# Designing a minibinder for the DED domain of CASP8 and FADD-like apoptosis regulator

The target is the DED domain of CASP8 and FADD-like apoptosis regulator from *Pongo abelii*.

Target sequence: DYRVLMAEIGEDLDKSDVSSLIFLMKDYMGRGKISKEKSFLDLVVELEKLNLVAPDQLDLLEKCLKNIHRIDLKTKIQK

Starting binder: PSEEERERERERDRRELRKIVRRNLKKAGGNPEALKEAYHELIDLMIRIAEGKSPEVVEKLKEMKKEVDEIIEELA

The predicted pose of the binder on its target:
């Protein structure tokens, strides 16, 4: 369910939205590991590696989705 | 590490941030107060996460928060 939810969100985001989120998160991920071709799922995996995102820790993603004005997707994350 | 190259990097980052903010302002219906609130909520959370772990990241995030405010004011 969690992984499927992330995939559904990623399918609903366009490339510009994904690029924006990656740019905003770049200070967390370190230089040289940021790829211009990263998908939303790739971003989520990187944030999970840093312990910033987990199935029970979605506040960061919710604020990201609010920031790009996707309240509908934020509501999906909120159970 | 050249001061000129670091300044060019900051300029490129500001240009990218400006593009992101402009796009999101359009999505917010041109409402700068709502957009500023959303950015502050996000960036403040990011700062809280980095506090106690990386002072360098905290300072970069504070700079980004200031830049977002400036950009929104310019575009509004």
């Amino acid at each position: 369910d969690y992984r499927v939810l992330m995939a559904e969100i990623g399918e609903d985001l366009d490339k510009s939205d994904v690029s924006s989120l990656i740019f905003l998160m770049k200070d967390y991920m370190g230089r040289g590991k940021i790829s211009k071709e990263k998908s939303f799922l790739d971003l989520v995996v990187e944030l999970e590696k840093l312990n910033l995102v987990a199935p029970d820790q979605l506040d960061l993603l919710e604020k990201c989705l609010k920031n790009i004005h996707r309240i509908d997707l934020k509501t999906k994350i909120q159970k | 590490p050249s001061e000129e190259e670091r300044e060019r990097e900051r300029e490129r980052d500001r240009r990218e941030l400006r593009k992101i903010v402009r796009r999101n302002l359009k999505k917010a219906g041109g409402n700068p107060e709502a957009l500023k609130e959303a950015y502050h909520e996000l960036i403040d959370l990011m700062i809280r996460i980095a506090e106690g772990k990386s002072p360098e990241v905290v300072e970069k995030l504070k700079e980004m928060k200031k830049e977002v405010d400036e950009i929104i004011e310019e575009l509004a």

Every structure and outcome here is computed rather than measured, with each effect judged by comparing predicted interfaces.

## Binder helices 1 and 2

Round 1. Does the D13M/K27S variant lose predicted affinity relative to the parent sequence, meaning the best design so far, here the starting binder?

Result: Yes, a great deal. In the parent, binder D13 touches target F23 and forms a salt bridge with target K26, while binder K27 pairs with target D17 and hydrogen-bonds to the backbone of target I68. Neither replacement can keep a salt bridge, which may explain the loss, but the variant cannot be placed reliably on the target. Both mutations are dropped.

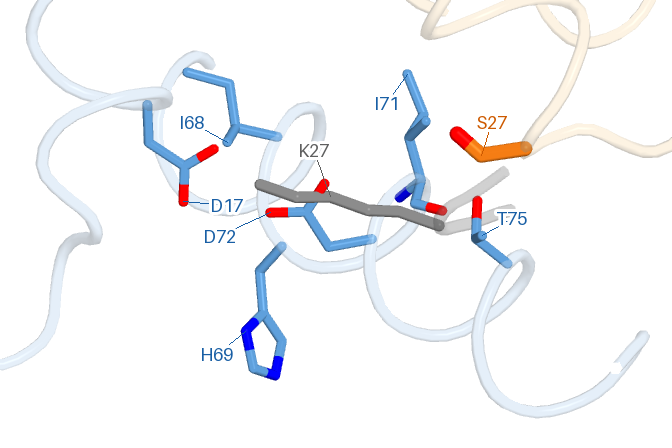
K27S near target D17, I68 and H69, with the old side chain gray, the new one orange and target residues blue. Dashes in these pictures mark polar contacts in a single prediction; the discussion ignores those that don't recur across predictions.

Round 2. Is R23Y/L42Q favourable or unfavourable for predicted binding?

Result: Unfavourable. Binder R23 trades salt bridges with target D14 and D17 for tyrosine's hydrogen bond to D17. Binder L42 lies against target K63, C64 and N67, whereas glutamine packs only against C64 and hydrogen-bonds to N67. Lost charge, lost nonpolar packing or both could be responsible, and the parent sequence stays.

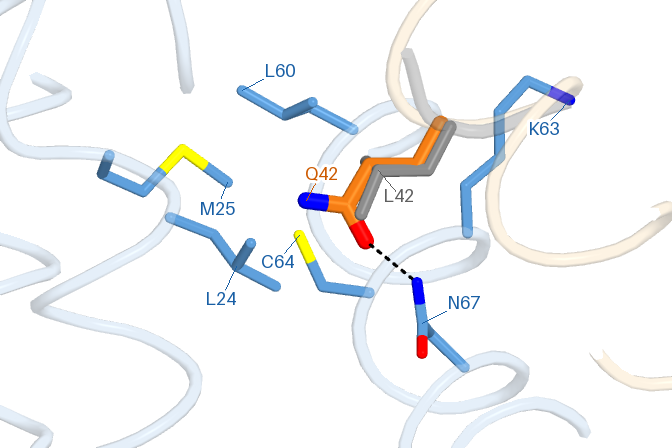
L42Q among target L24, M25, K63, C64 and N67.

Round 3. What is the expected affinity change for L17V/N24Q?

Result: A large decrease. In the parent, binder L17 rests on target F23, and binder N24 hydrogen-bonds to both the backbone and side chain of target N67. Valine may be too short and glutamine too long to preserve these contacts, though the variant has no trustworthy bound model to confirm it. Neither is kept.

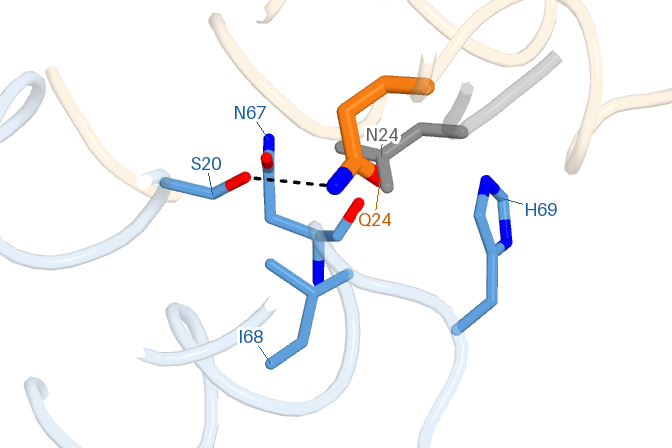
N24Q beside target S20, N67, I68 and H69.

Round 4. Does D13L/I49M lose predicted affinity?

Result: No, it is roughly preserved. Binder L13 still touches target F23 but gives up the salt bridge to target K26. Binder M49 retains target L52 and exchanges target Y28 for L60, plausibly an even trade of nonpolar surface. The parent sequence stays.

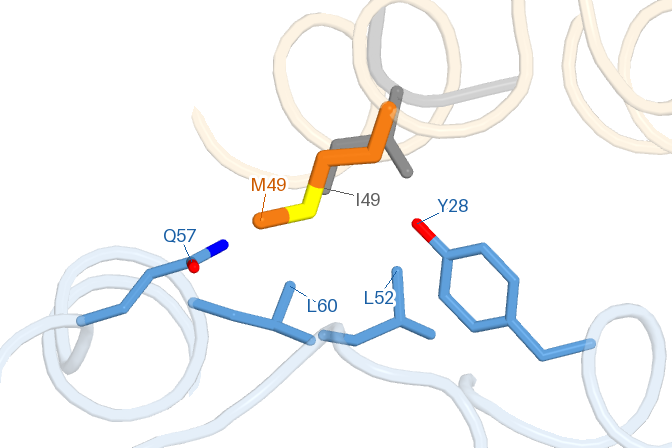
I49M with target Y28, L52, Q57 and L60.

## Around target D27, D17 and N67

Round 5. Is K60N favourable or unfavourable for predicted binding?

Result: Slightly favourable. On binder helix 3, K60 lies against target D27 without forming a salt bridge. Asparagine keeps that contact and adds a hydrogen bond, and binder V57 now meets D27 too. A short donor may fit here better than a long, flexible lysine. K60N is carried forward.

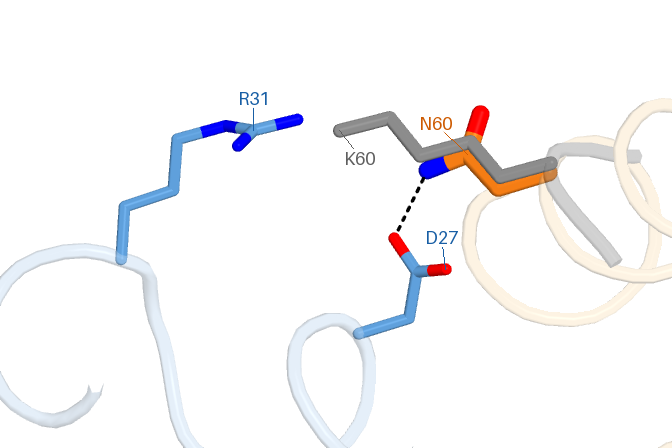
K60N with target D27 and R31.

Round 6. What is the expected affinity change for K27R/L35V?

Result: An increase. Binder R27 keeps lysine's contacts with target D17, I68 and H69 and adds a salt bridge to target D14, although binder R23 loses its bridges to both aspartates. Binder position 35 goes from grazing target N67 to having no steady contact. Arginine's broad charged tip suits neighbouring acids and is the likelier cause, but the mutations are not tested separately. Both are kept.

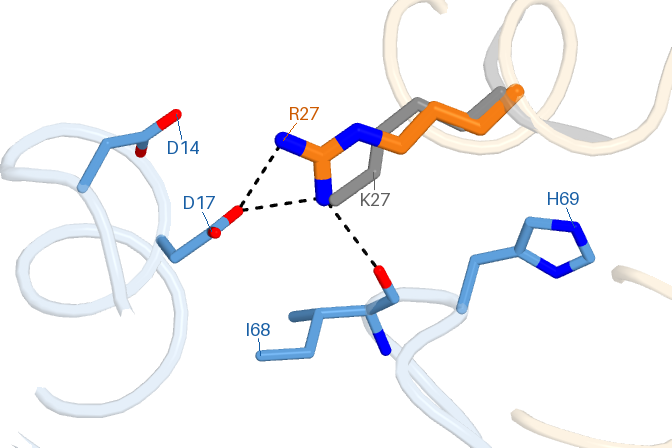
K27R with target D14, D17, I68 and H69.

Round 7. Does Y39H/M64Q lose predicted affinity?

Result: No, it gains affinity in the model. On binder helix 2, histidine replaces tyrosine's packing against target L24 and N67 with a hydrogen bond to N67. Binder Q64 only brushes target L24, where methionine packed. Meanwhile, binder I20 reaches L24 and binder R23 recovers its salt bridges, so the benefit may come from the interface settling differently. Both mutations join the parent sequence.

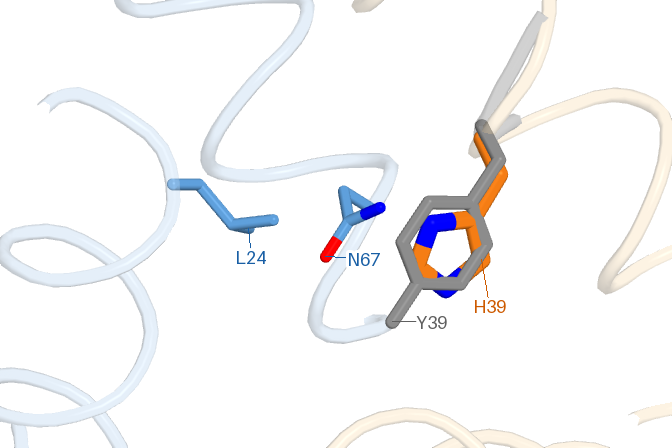
Y39H beside target L24 and N67.

## The surface around target L24, Y28 and C64

Round 8. Is L42W/Q64I favourable or unfavourable for predicted binding?

Result: Strongly unfavourable. Binder L42 sits among target L24, K63, C64 and N67. Tryptophan reaches target M25 but leaves N67, and binder I20 loses L24. Since binder I64 only skims target D27, a plausible reading is that the bulky ring disturbs the central packing. Both are discarded.

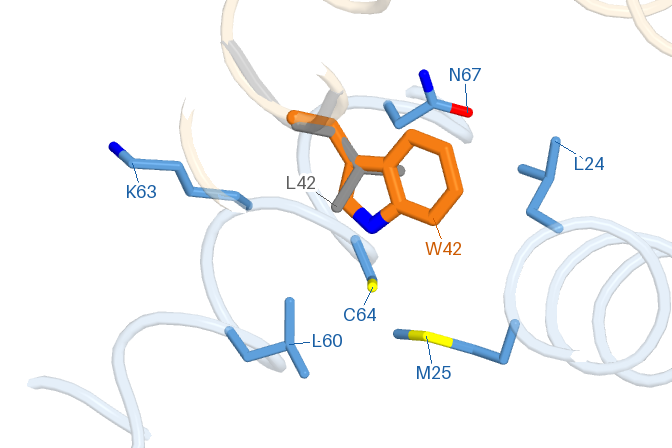
L42W among target L24, M25, K63, C64 and N67.

Round 9. What is the expected affinity change for N24Y/L42N?

Result: A large decrease. Binder Y24 spreads over target N67, I68 and H69 and hydrogen-bonds to target S20, but asparagine's bonds to N67 are gone. Binder N42 loses target L24 and puts a polar amide in a partly nonpolar site. Either change could be costly, and neither is kept.

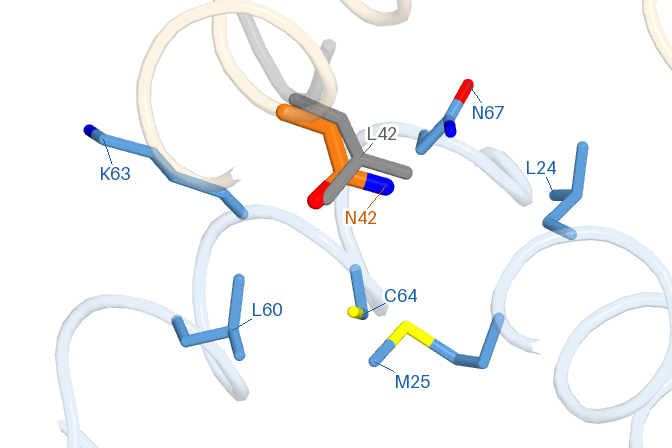
L42N with target L24, M25, K63, C64 and N67.

Round 10. Does M46L/V57H lose predicted affinity?

Result: No, it holds about level. Like methionine, binder L46 nestles against target M25 and Y28, and its backbone keeps the hydrogen bond to Y28. Binder H57 stays against target D27 and adds a hydrogen bond to that residue's backbone, without a net benefit for the pair. The parent sequence stays.

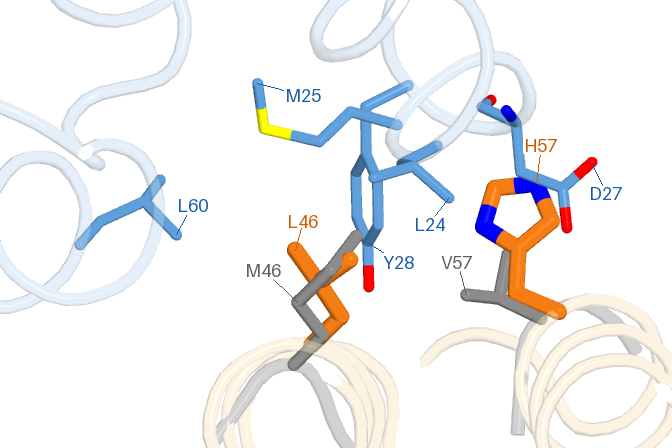
M46L and V57H with target M25, D27 and Y28.

Round 11. Is A38T favourable or unfavourable for predicted binding?

Result: Neither; it looks neutral. Threonine extends alanine's contact with target K66 to target N67, while binder E41 loses its packing and salt bridge with target K63. The gains and losses may cancel. Alanine is retained.

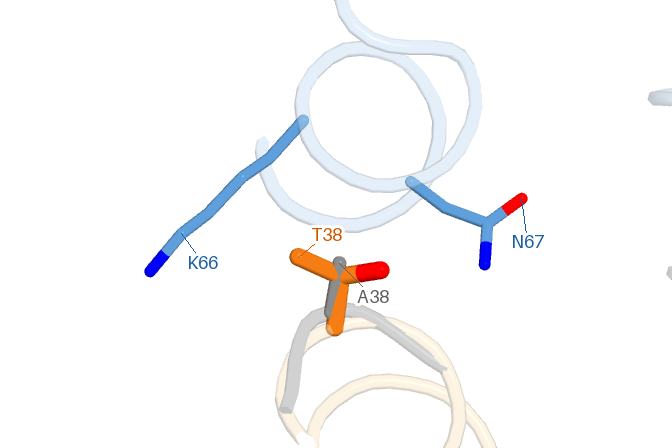
A38T beside target K66 and N67.

## Along binder helix 1

Round 12. What is the expected affinity change for I20W/N24S?

Result: A large decrease. Binder W20 keeps target S20 and L24 and hydrogen-bonds to target N67, but leaves target F23. Binder S24 bonds to target H69 through its own backbone, and neither it nor binder H39 now hydrogen-bonds to N67. Tryptophan's new bond seems a poor substitute for that network. Both mutations are dropped.

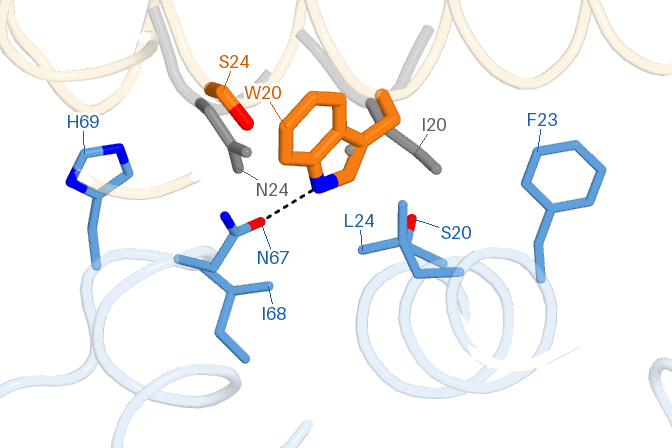
I20W and N24S with target S20, F23, L24, N67 and H69.

Round 13. Does E9D/N60D lose predicted affinity?

Result: No, it is about the same. Binder D9, though shorter than glutamate, keeps the salt bridge to target R31. Binder D60 gives up the hydrogen bond to target D27 and places a like charge beside it. That would usually carry a cost, perhaps offset here by a new salt bridge from binder D13 to target K26. The parent sequence stays.

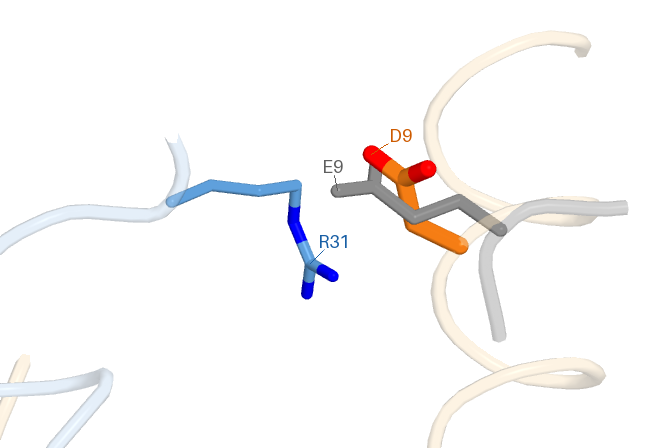
E9D beside target R31.

Round 14. Is R23Y/N24T favourable or unfavourable for predicted binding?

Result: Strongly unfavourable. Binder Y23 only grazes target D14 and D17, where arginine formed salt bridges. Binder T24 touches target I68 and still bonds to the backbone of target N67, but not to its side chain. This fits a need for asparagine's amide, which can donate and accept hydrogen bonds through separate atoms, although R23Y may share the blame. Neither is kept.

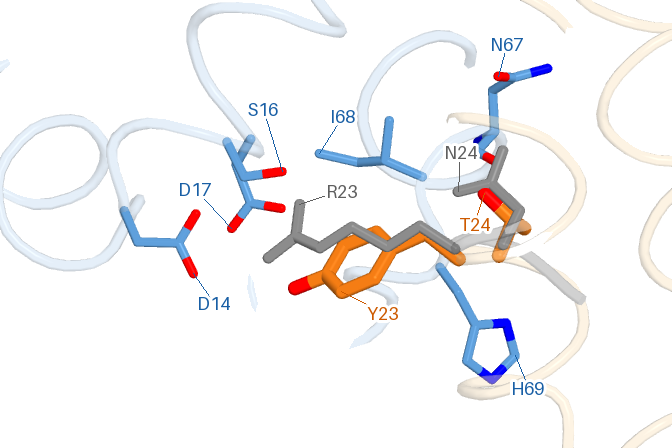
N24T and R23Y with target D14, D17, N67 and I68.

Round 15. What is the expected affinity change for D13S/R27M?

Result: A large decrease. Binder M27 still lies along target H69 but loses the salt bridges to target D14 and D17 and the hydrogen bond to the backbone of target I68. Binder S13 loses aspartate's bridge to target R31 and scarcely reaches target F23. Since round 4 tolerates an uncharged residue at binder position 13, the missing arginine is the stronger suspect. Both are discarded.

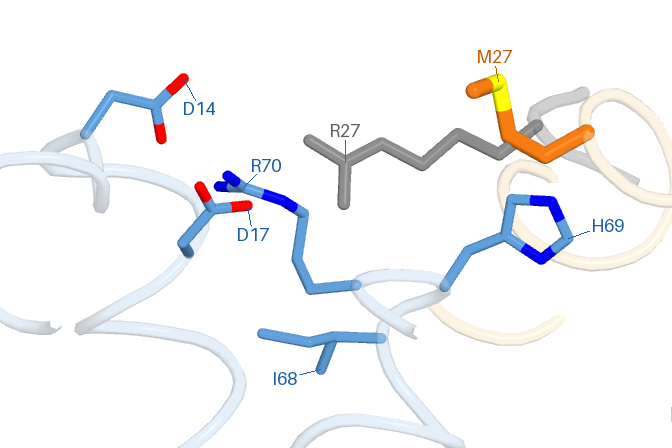
R27M with target D14, D17, I68, H69 and R70.

## The flanks of the interface

Round 16. Does V57H/L61K lose predicted affinity?

Result: Yes, modelled affinity is lost. Binder H57 bonds to the backbone of target D27, as in round 10. Binder K61 bonds to the backbone of target L24, whereas leucine hardly met the target. However, binder L42 loses L24, and binder N60 loses its bond to D27. V57H was part of a neutral pair earlier, so the lysine may be what unsettles these contacts. The parent sequence stays.

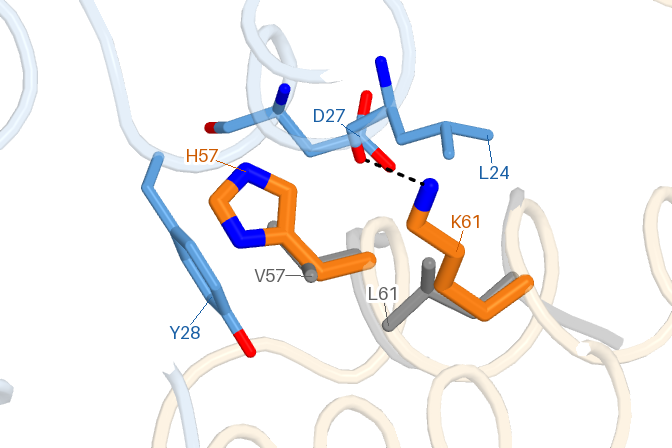
V57H and L61K with target L24, D27 and Y28.

Round 17. Is R23N favourable or unfavourable for predicted binding?

Result: Slightly unfavourable. The short, neutral asparagine gives up contact with target S16 and the salt bridges to target D14 and D17. The cost may be small because binder R27 also serves those acids. Binder R23 is retained.

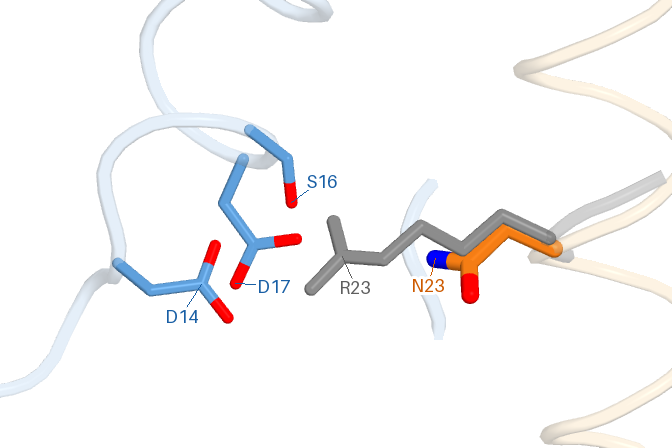
R23N with target D14, S16 and D17.

Round 18. What is the expected affinity change for P32A/I49L?

Result: None to speak of. Binder position 32 has no lasting contact with the target in either form. Binder L49 keeps target L52 but loses target Y28, suggesting, as in round 4, that this position can spare the Y28 contact. Neither mutation is adopted.

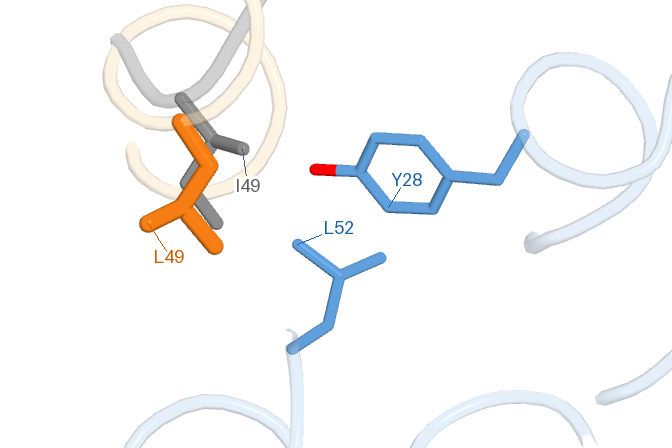
I49L beside target Y28 and L52.

Round 19. Does V57I/A76Q lose predicted affinity?

Result: No, it is predicted to gain affinity. Binder I57 rests against target D27 as valine did, and position 76, at the binder's end, makes no steady target contact before or after. Isoleucine's extra carbon might give a closer fit, but the contacts do not explain the gain. Both mutations are kept.

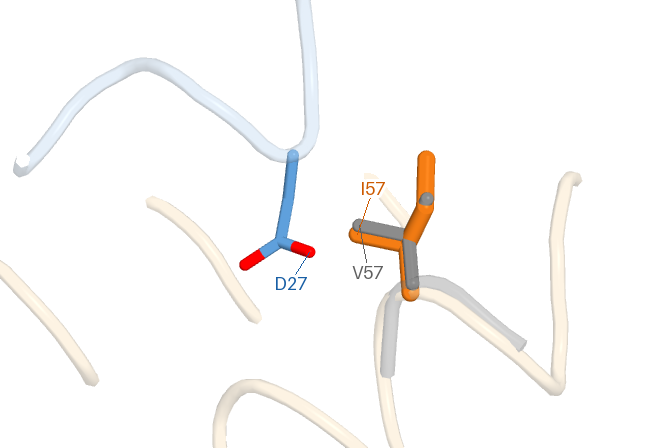
V57I beside target D27.

## What this target wants from a binder

The best design overall is the round 19 variant, which carries K27R, L35V, Y39H, V57I, K60N, M64Q and A76Q. It is predicted to bind far better than the starting binder, and its interface is modelled with confidence.

Final binder: PSEEERERERERDRRELRKIVRRNLKRAGGNPEAVKEAHHELIDLMIRIAEGKSPEIVENLKEQKKEVDEIIEELQ

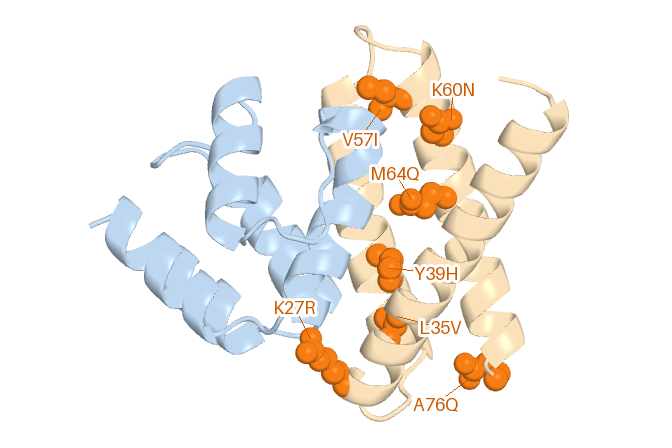
The final complex, with the target pale blue, the binder pale orange and side chains that differ from the start as orange spheres.

On binder helix 1, the predictions favour asparagine at 24, bonded to the backbone and side chain of target N67, and arginine at 27, reaching target D14, D17, I68 and H69. Arginine at binder position 23 helps slightly. Binder L17 and I20 supply nonpolar cover for target F23, and either acidic residue at binder position 9 can pair with target R31.

On binder helix 2, they favour leucine at 42, between target L24 and C64, with binder H39 adding a hydrogen bond to target N67. Binder positions 46 and 49 tolerate the medium-sized nonpolar side chains tried near target M25, Y28 and L52. On helix 3, the favoured design faces target D27 with isoleucine at 57 and asparagine at 60.

In the binder, the predictions argue against replacing N24, removing the positive charge at 27, putting a polar or very bulky residue at 42, or introducing lysine at 61. Each of these warnings is inferred from paired mutations. An added hydrogen bond is not enough in itself: several variants gain one and still lose predicted affinity as existing packing and polar contacts give way.